# Nanobody mutations against a CYTH domain-containing protein

The target is a CYTH domain-containing protein.

Target sequence: MSTQHPPTYQQVTGTPSSEQHAASGQETLVLDGRTIISAQEPFHVLYELNTSPCDAITRACDLHKVRYQLSRADGEGQVRNRLDHIYTFKEKSTFSLRDLRKHVLIEGKTSQKRTYKETLLSSGTTGWTSCTADGHFTARIPITDRLKSSSQIVWKSPDGTTAALEARPKRRADGSLTGLAQLNVEAPLKAKDLDLLVACWMARLWRESKARLDEQLPSHKWKNFKKLARYQRNMARLGGGYAAAF

Starting nanobody, numbered sequentially along the chain: QVQLVESGGGLVQAGGSLRLSCAASGFTFSDRAMAWFRRAPGKEREFVAAILWSGDSAFYTDSVKGRFTISRDHAKNTVSLQMNSLRPEDTAVYYCAAAKKYLRINSPEEYDYWGQGTRVTVSA

The predicted pose of the binder on its target:
């Protein structure tokens, strides 16, 4: 069986803007640490983060897309790739004093050839098991599944069609993983739509992980952690370097 | 210099099992992928299995799913391939490979380091 190499084949046809991976509508993506891989052969590494989104102590997450360059027919045999920084996720608290939802700014980045637009992802009123990127995607657990311990999160496009099904990571009581986070893409998506869906998925996981950690911290450790974070923030305002020392 | 050394090959009857091992020296495994490839007589190298260092995710070519299991041991700097329910079609020289960065997991030209291979023969 021959190895498939879809992004490189598109580069050979001479359309650089078509180098991007697009979903054909039946593809499973797996988050393994900070790397997002297609679970279908040829197992392309599609995205990489600067840190695992499930590590709740990070202040921001950067999402990079792996781009594969055109393969030449001249016998070099090398496929080159680059990591393009496409989004940065940042917590945002500026919309409304009475808004019970939490927000993440999915800040778009610009490369030489591509600009990613900024998008706001907002949680549901009860937390991050639901969320909305207005005009783009919504995610929720179906009402019929809300009592199940392993229910999937359904991501929908603006027209109401199912774009993907998310399986959340599974953990033992000691915190070790028994199952990786997955996203089963259910519909064809253009490359930038898939990129945004992945960004929303990672941002949701990032914020859900932080909420879980905050609920589990002992109160005196949490007080000390908050004191340290406040101290570091104050030193950053003064231009002091204690945050830089860590 | 980085070196990978495979062991555990041999002759086995169809339906039998073998465990291959790959010992690494001269580098650390953090942030790399490790893989097994095989080359049957008269054929090109083909992907068998890979494991990502972060989170121990594993990937397999379709013909070995459910029969082969890749695993790694961070403390020993080894990767192993447990091969069960072996078939004559699995006869090949098996190669351990490592990549500095994850690229296309099933493409041999994207792996930076290679072992010399260990021969597996599966008789009827």
């Amino acid at each position: 069986m021959s190895t498939q190499h879809p992004p490189t084949y598109q580069q050979v046809t001479g359309t650089p803007s078509s180098e991007q991976h697009a979903a054909s509508g039946q593809e499973t993506l797996v988050l393994d640490g900070r790397t997002i891989i297609s679970a279908q052969e040829p197992f392309h590494v599609l995205y990489e983060l600067n840190t695992s989104p499930c590590d709740a102590i990070t202040r921001a997450c950067d999402l990079h897309k792996v781009r594969y360059q055109l393969s030449r027919a001249d016998g070099e045999g090398q496929v080159r790739n680059r990591l393009d920084h496409i989004y940065t996720f940042k917590e945002k608290s500026t919309f409304s004093l009475r808004d019970l939802r939490k927000h993440v700014l999915i800040e778009g980045k610009t490369s030489q050839k591509r600009t990613y637009k900024e998008t706001l992802l907002s949680s549901g009123t009860t937390g991050w098991t639901s969320c909305t990127a207005d005009g783009h995607f919504t995610a929720r657990i179906p009402i019929t599944d809300r009592l199940k311990s392993s229910s999937q999160i359904v991501w929908k496009s603006p027209d109401g069609t199912t774009a993907a099904l998310e399986a959340r990571p599974k953990r033992r009581a000691d915190g070790s993983l028994t199952g990786l986070a997955q996203l089963n893409v259910e519909a064809p998506l253009k490359a930038k739509d898939l990129d945004l869906l992945v960004a929303c998925w990672m941002a949701r996981l990032w914020r859900e992980s932080k909420a879980r950690l905050d609920e589990q911290l002992p109160s005196h450790k949490w007080k000390n952690f908050k004191k340290l974070a406040r101290y570091q923030r104050n030193m950053a305002r003064l231009g002091g370097g204690y945050a830089a020392a860590f | 210099q980085v070196q990978l050394v495979e062991s555990g090959g041999g002759l086995v009857q169809a339906g039998g099992s073998l465990r291959l091992s790959c010992a690494a020296s001269g580098f650390t495994f953090s942030d790399r992928a490790m893989a097994w490839f095989r080359r049957a007589p008269g054929k090109e190298r083909e992907f068998v299995a890979a494991i990502l260092w972060s989170g121990d995710s594993a990937f397999y070519t379709d013909s070995v799913k459910g029969r082969f299991t890749i695993s790694r041991d961070h403390a020993k700097n080894t990767v192993s391939l447990q091969m069960n329910s072996l078939r004559p079609e699995d006869t090949a020289v098996y190669y351990c490979a490592a990549a500095k960065k994850y690229l296309r997991i099933n493409s041999p030209e994207e792996y930076d380091y290679w072992g010399q291979g260990t021969r597996v023969t599966v008789s009827a």

All structures and outcomes here are computed predictions, untested by experiment.

## Lysine 101 to arginine

In the starting nanobody, our first baseline, Lys101 of CDR3 forms a salt bridge with target Glu48 and lies near the similarly charged target Arg34. What does arginine do here?

Result: Predicted binding is unchanged, and the baseline stays. The salt bridge persists, the close approach to Arg34 disappears, and binder Phe59 gains contact with target Val30. Either positive side chain seems adequate.

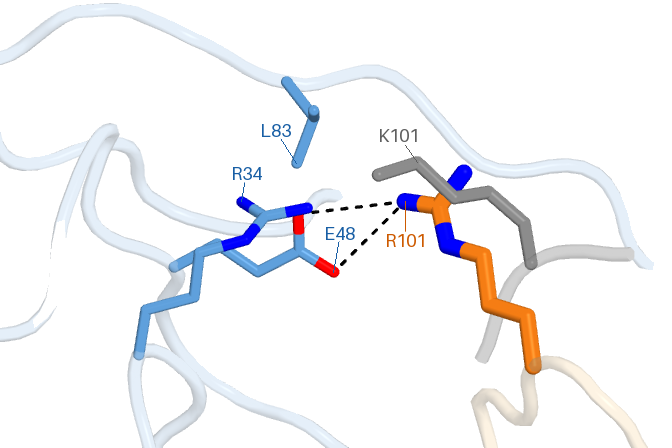
Lysine 101 to arginine, with the old side chain gray, the new one orange, and target Arg34, Glu48 and Leu83 blue. Dashes in these pictures mark polar contacts in a single prediction; only those that persist from model to model count as bonds in the text.

## Isoleucine 105 to glutamate

Ile105 in CDR3 rests against target Ile37 and Phe43. How does a charged replacement fare?

Result: The mutation is predicted to weaken binding and is dropped. The mutant cannot be placed reliably on the target, probably because burying a charge against hydrophobic residues is costly.

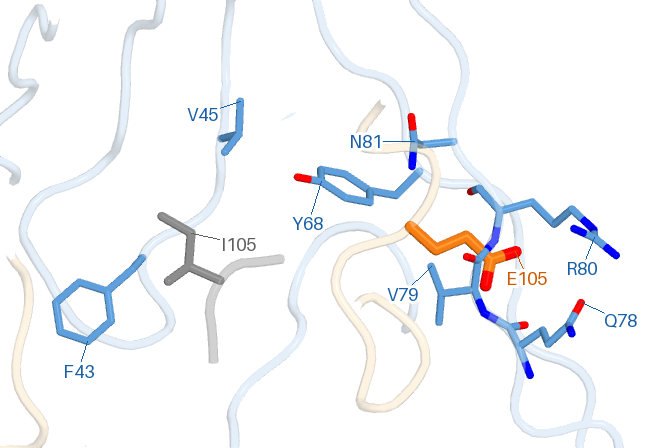
Isoleucine 105 to glutamate, overlaid on the baseline pose, near target Phe43, Val45, Tyr68 and Val79.

## Phenylalanine 59 to tyrosine

Phe59 in CDR2 also contacts target Ile37 and Phe43. What follows from adding a hydroxyl to its ring?

Result: Predicted binding is reduced, so phenylalanine stays. No dependable pose emerges, and the hydroxyl may lack room or a hydrogen-bond partner.

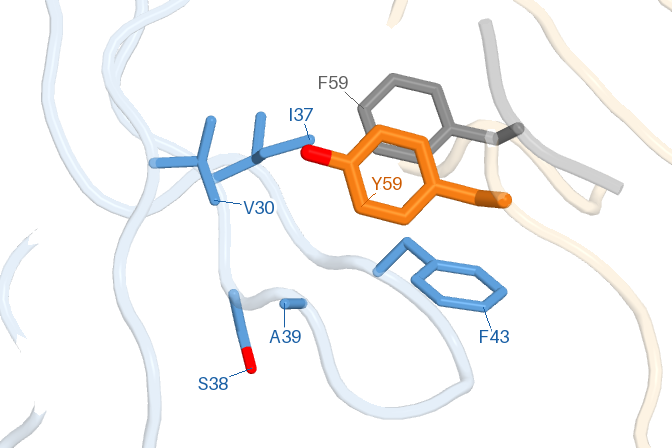
Phenylalanine 59 to tyrosine, beside target Val30, Ile37, Ala39 and Phe43.

## Glycine 55 to leucine

Gly55 in CDR2 has no consistent contact with the target. Does a hydrophobic side chain make a difference?

Result: The mutation is predicted to be neutral and is not kept. Leu55 reaches target Leu177 and Leu180, and the pose shifts. Binder Leu103 gains packing against target Val45, while binder Leu52 loses target Ile37, so gains and losses may cancel.

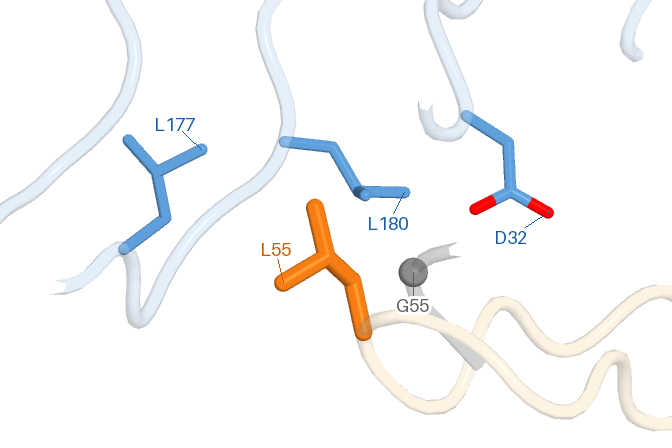
Glycine 55 to leucine, with target Asp32, Leu177 and Leu180.

## Glutamate 110 to serine

Glu110 in CDR3 likewise lacks a regular partner on the target. What happens with a small, uncharged residue?

Result: The modelled interface deteriorates, and glutamate is retained. The mutant's placement is uncertain, and the contacts do not explain the loss.

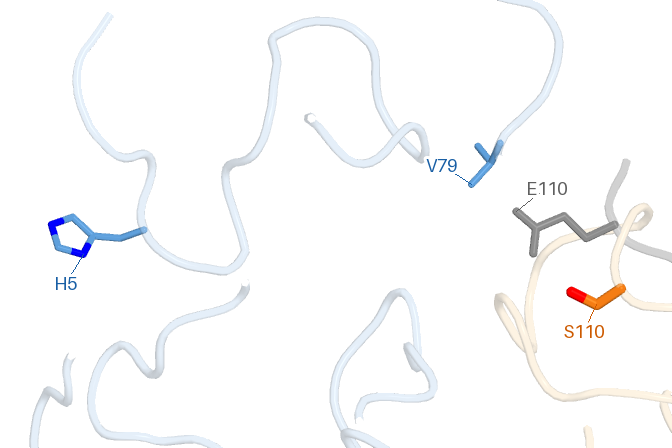
Glutamate 110 to serine, with target His5 and Val79.

## Phenylalanine 59 to glutamate

Binder Phe59 lays its ring against target Ile37 and Phe43. What if a carboxylate takes its place?

Result: This mutation is predicted to be deleterious and is set aside. The mutant has no well-defined pose, plausibly because charge replaces a broad nonpolar surface.

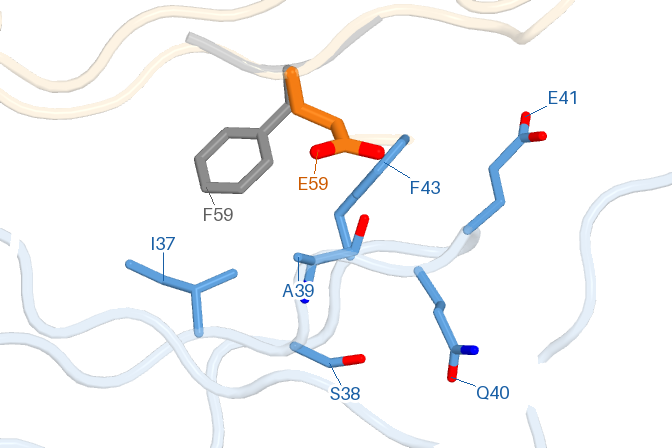
Phenylalanine 59 to glutamate, overlaid on the baseline pose, near target Ile37, Glu41 and Phe43.

## Phenylalanine 59 to threonine

Threonine is small, branched and uncharged. How does it compare with binder Phe59 against target Ile37 and Phe43?

Result: Predicted binding is reduced, leaving the baseline as it is. The pose is again unreliable. Taken together, the replacements suggest that this position needs both bulk and nonpolar character.

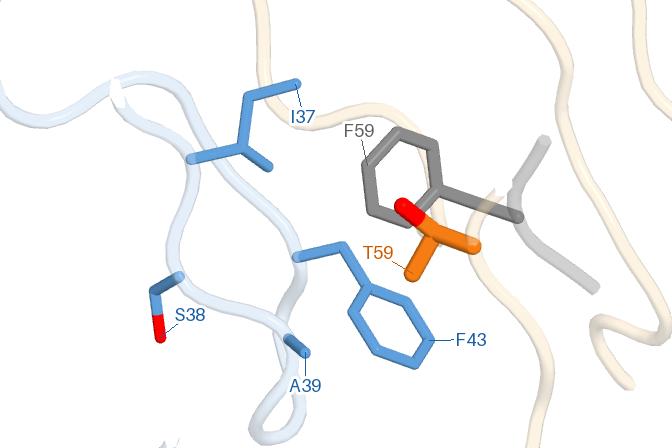
Phenylalanine 59 to threonine, beside target Ile37, Ser38, Ala39 and Phe43.

## Leucine 103 to threonine

Leu103 in CDR3 touches target Asn81, and its backbone hydrogen-bonds to target Tyr68 and the backbone of target Val45. What does a smaller, polar side chain change?

Result: Predicted binding is essentially unchanged, and leucine stays. Thr103 keeps the hydrogen bonds and packs against Tyr68 instead of Asn81, suggesting that the backbone matters most here.

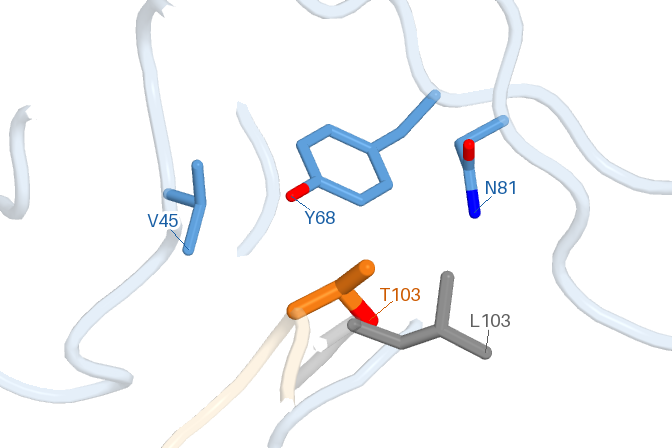
Leucine 103 to threonine, with target Val45, Tyr68 and Asn81.

## Isoleucine 105 to leucine

Binder Ile105 sits against target Ile37 and Phe43. Does moving the branch in its side chain matter?

Result: The modelled interface improves, and this mutant becomes the baseline. In a shifted pose, Leu105 packs against Phe43, no longer Ile37, and forms a backbone-to-backbone hydrogen bond with target Pro42. Leucine's shape may let the loop settle closer while staying hydrophobic.

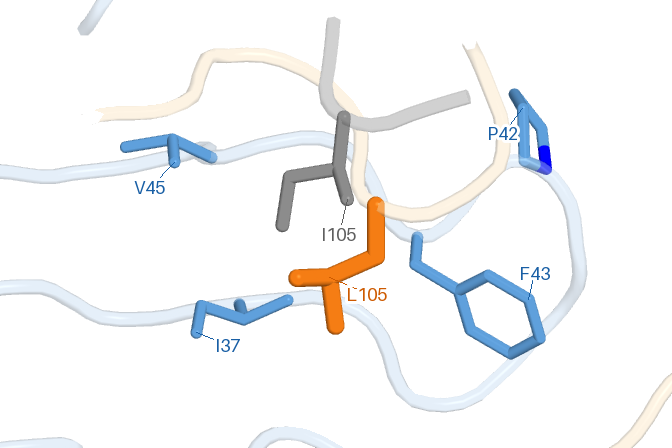
Isoleucine 105 to leucine, among target Ile37, Pro42, Phe43 and Val45.

## Asparagine 106 to leucine

In the new baseline, Asn106 of CDR3 hydrogen-bonds to target Glu41 and nestles against Glu41, Pro42 and Phe43. How does a nonpolar residue of similar size fare?

Result: Predicted binding is sharply reduced, so asparagine remains. No trustworthy pose is found. Leucine's side chain cannot hydrogen-bond to Glu41, which probably removes an anchor on this target loop.

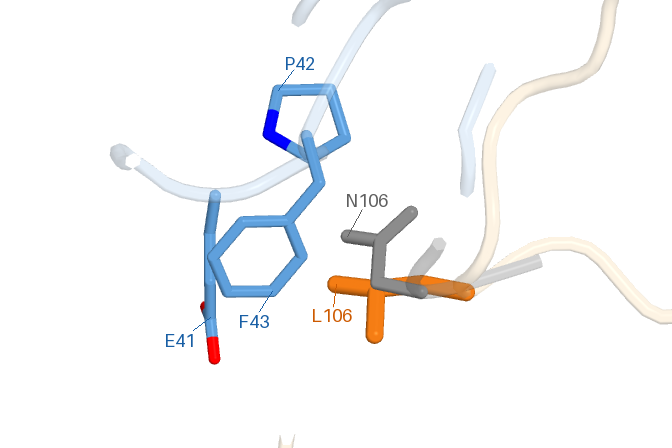
Asparagine 106 to leucine, beside target Glu41, Pro42 and Phe43.

## Aspartate 56 to glutamate

Asp56 in CDR2 only grazes target Thr178. What comes of the same charge on a longer side chain?

Result: The mutation is predicted to weaken binding and is not adopted. Glu56 contacts target Leu180, but the pose moves and binder Tyr102 loses its hydrogen bond to target Asp32. That loss may outweigh the added packing.

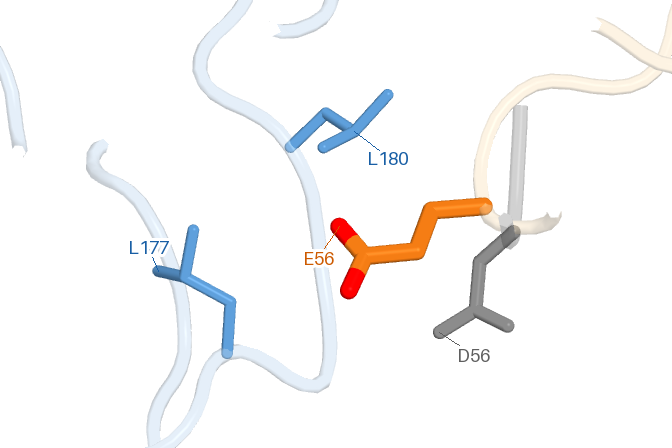
Aspartate 56 to glutamate, with the baseline binder overlaid on the mutant's pose, near target Leu177 and Leu180.

## Leucine 52 to phenylalanine

Leu52 in CDR2 lies against target Asp32 and Ile37. What is the effect of a larger, aromatic side chain?

Result: The modelled interface deteriorates markedly, and leucine is kept. Phe52 touches the same residues, but the nanobody shifts and its Tyr102 loses the hydrogen bond to Asp32. The ring may be too bulky for this space.

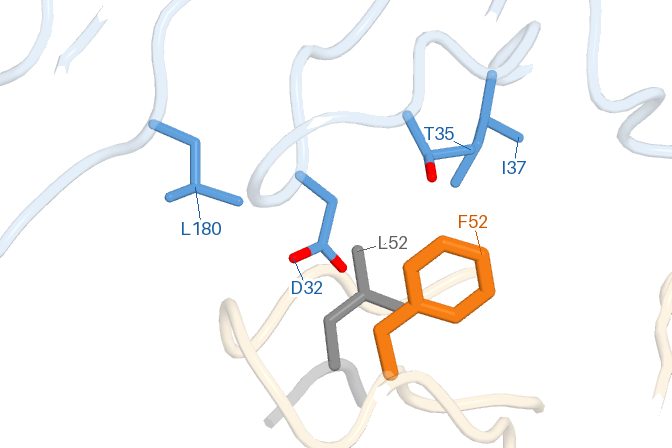
Leucine 52 to phenylalanine, with target Asp32, Thr35, Ile37 and Leu180.

## Serine 54 to leucine

Ser54 in CDR2 makes only glancing contact with target Asp32, Leu177 and Leu180. What does leucine do in its place?

Result: The mutation is predicted to be beneficial and joins Leu105 in the baseline. Leu54 packs against Leu180, probably covering hydrophobic loop surface that serine leaves exposed.

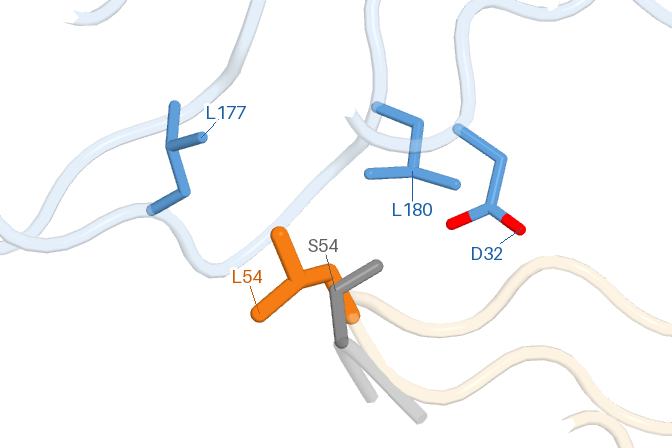
Serine 54 to leucine, near target Asp32, Leu177 and Leu180.

## Leucine 52 to arginine

Binder Leu52 now contacts target Asp32 and Leu180. How does a positive charge fare between an acidic and a hydrophobic neighbour?

Result: Arginine is predicted to weaken binding greatly and is discarded. The mutant has no convincing placement. Together with the phenylalanine mutant, this suggests a tight space suited to a moderately sized nonpolar residue, despite the nearby acid.

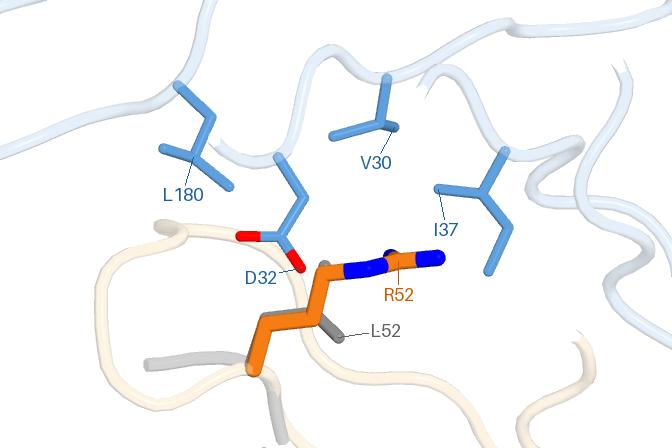
Leucine 52 to arginine, overlaid on the baseline pose, near target Val30, Asp32, Ile37 and Leu180.

## Serine 57 to valine

Ser57 in CDR2 lightly brushes target Val30, Leu180 and Gln182. What changes with a small, branched hydrophobic residue?

Result: Predicted binding is greatly improved, and the mutant becomes the baseline. Val57 packs against Val30 and Leu180, plausibly filling a nonpolar gap between strand and loop. Binder Leu52 regains target Ile37, and binder Trp53 gains a hydrogen bond to target Asp32, although binder Leu105 loses its backbone bond with target Pro42.

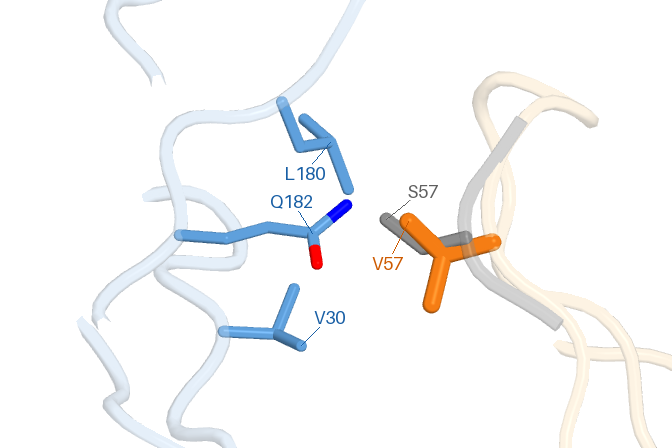
Serine 57 to valine, with target Val30, Leu180 and Gln182.

## Leu54, Val57 and Leu105 together

The best design of the series carries serine 54 to leucine, serine 57 to valine and isoleucine 105 to leucine. Its interface is modelled with confidence, and predicted binding is greatly improved over the start.

Final sequence: QVQLVESGGGLVQAGGSLRLSCAASGFTFSDRAMAWFRRAPGKEREFVAAILWLGDVAFYTDSVKGRFTISRDHAKNTVSLQMNSLRPEDTAVYYCAAAKKYLRLNSPEEYDYWGQGTRVTVSA

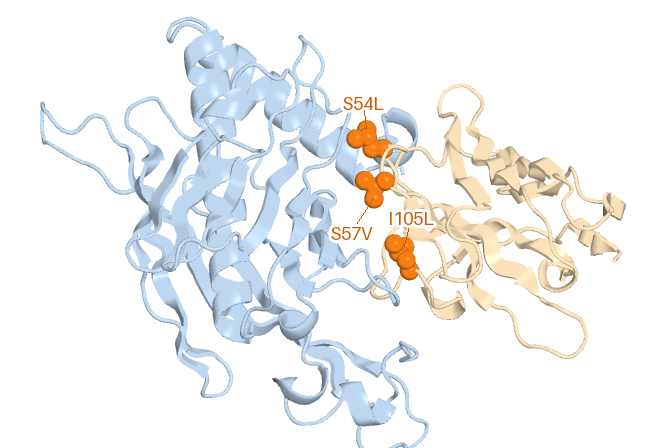
The whole final complex, with the target pale blue, the binder pale orange, and side chains that differ from the start as orange spheres.

## What this target wants from a binder

In CDR2, the predictions favor hydrophobic side chains of the appropriate size. Leu54 covers the target loop from Leu177 to Leu180, Val57 meets target Val30 and Leu180, and Leu52 fits against target Asp32, Ile37 and Leu180. Phe59 supplies a nonpolar ring beside target Phe43, which framework Phe47 also contacts.

In CDR3, they favor leucine at 105, which in the final model both packs and forms a backbone hydrogen bond with target Phe43, and asparagine at 106 to bond with target Glu41. Further hydrogen bonds link binder Trp53 and Tyr102 to target Asp32, and the backbone of binder Leu103 to target Val45 and Tyr68.

The modelled binder tolerates leucine at 55, arginine at 101 and threonine at 103. The predictions disfavor phenylalanine or arginine at 52, a longer acid at 56, polar groups at 59, negative charge at 105, leucine at 106 and serine at 110.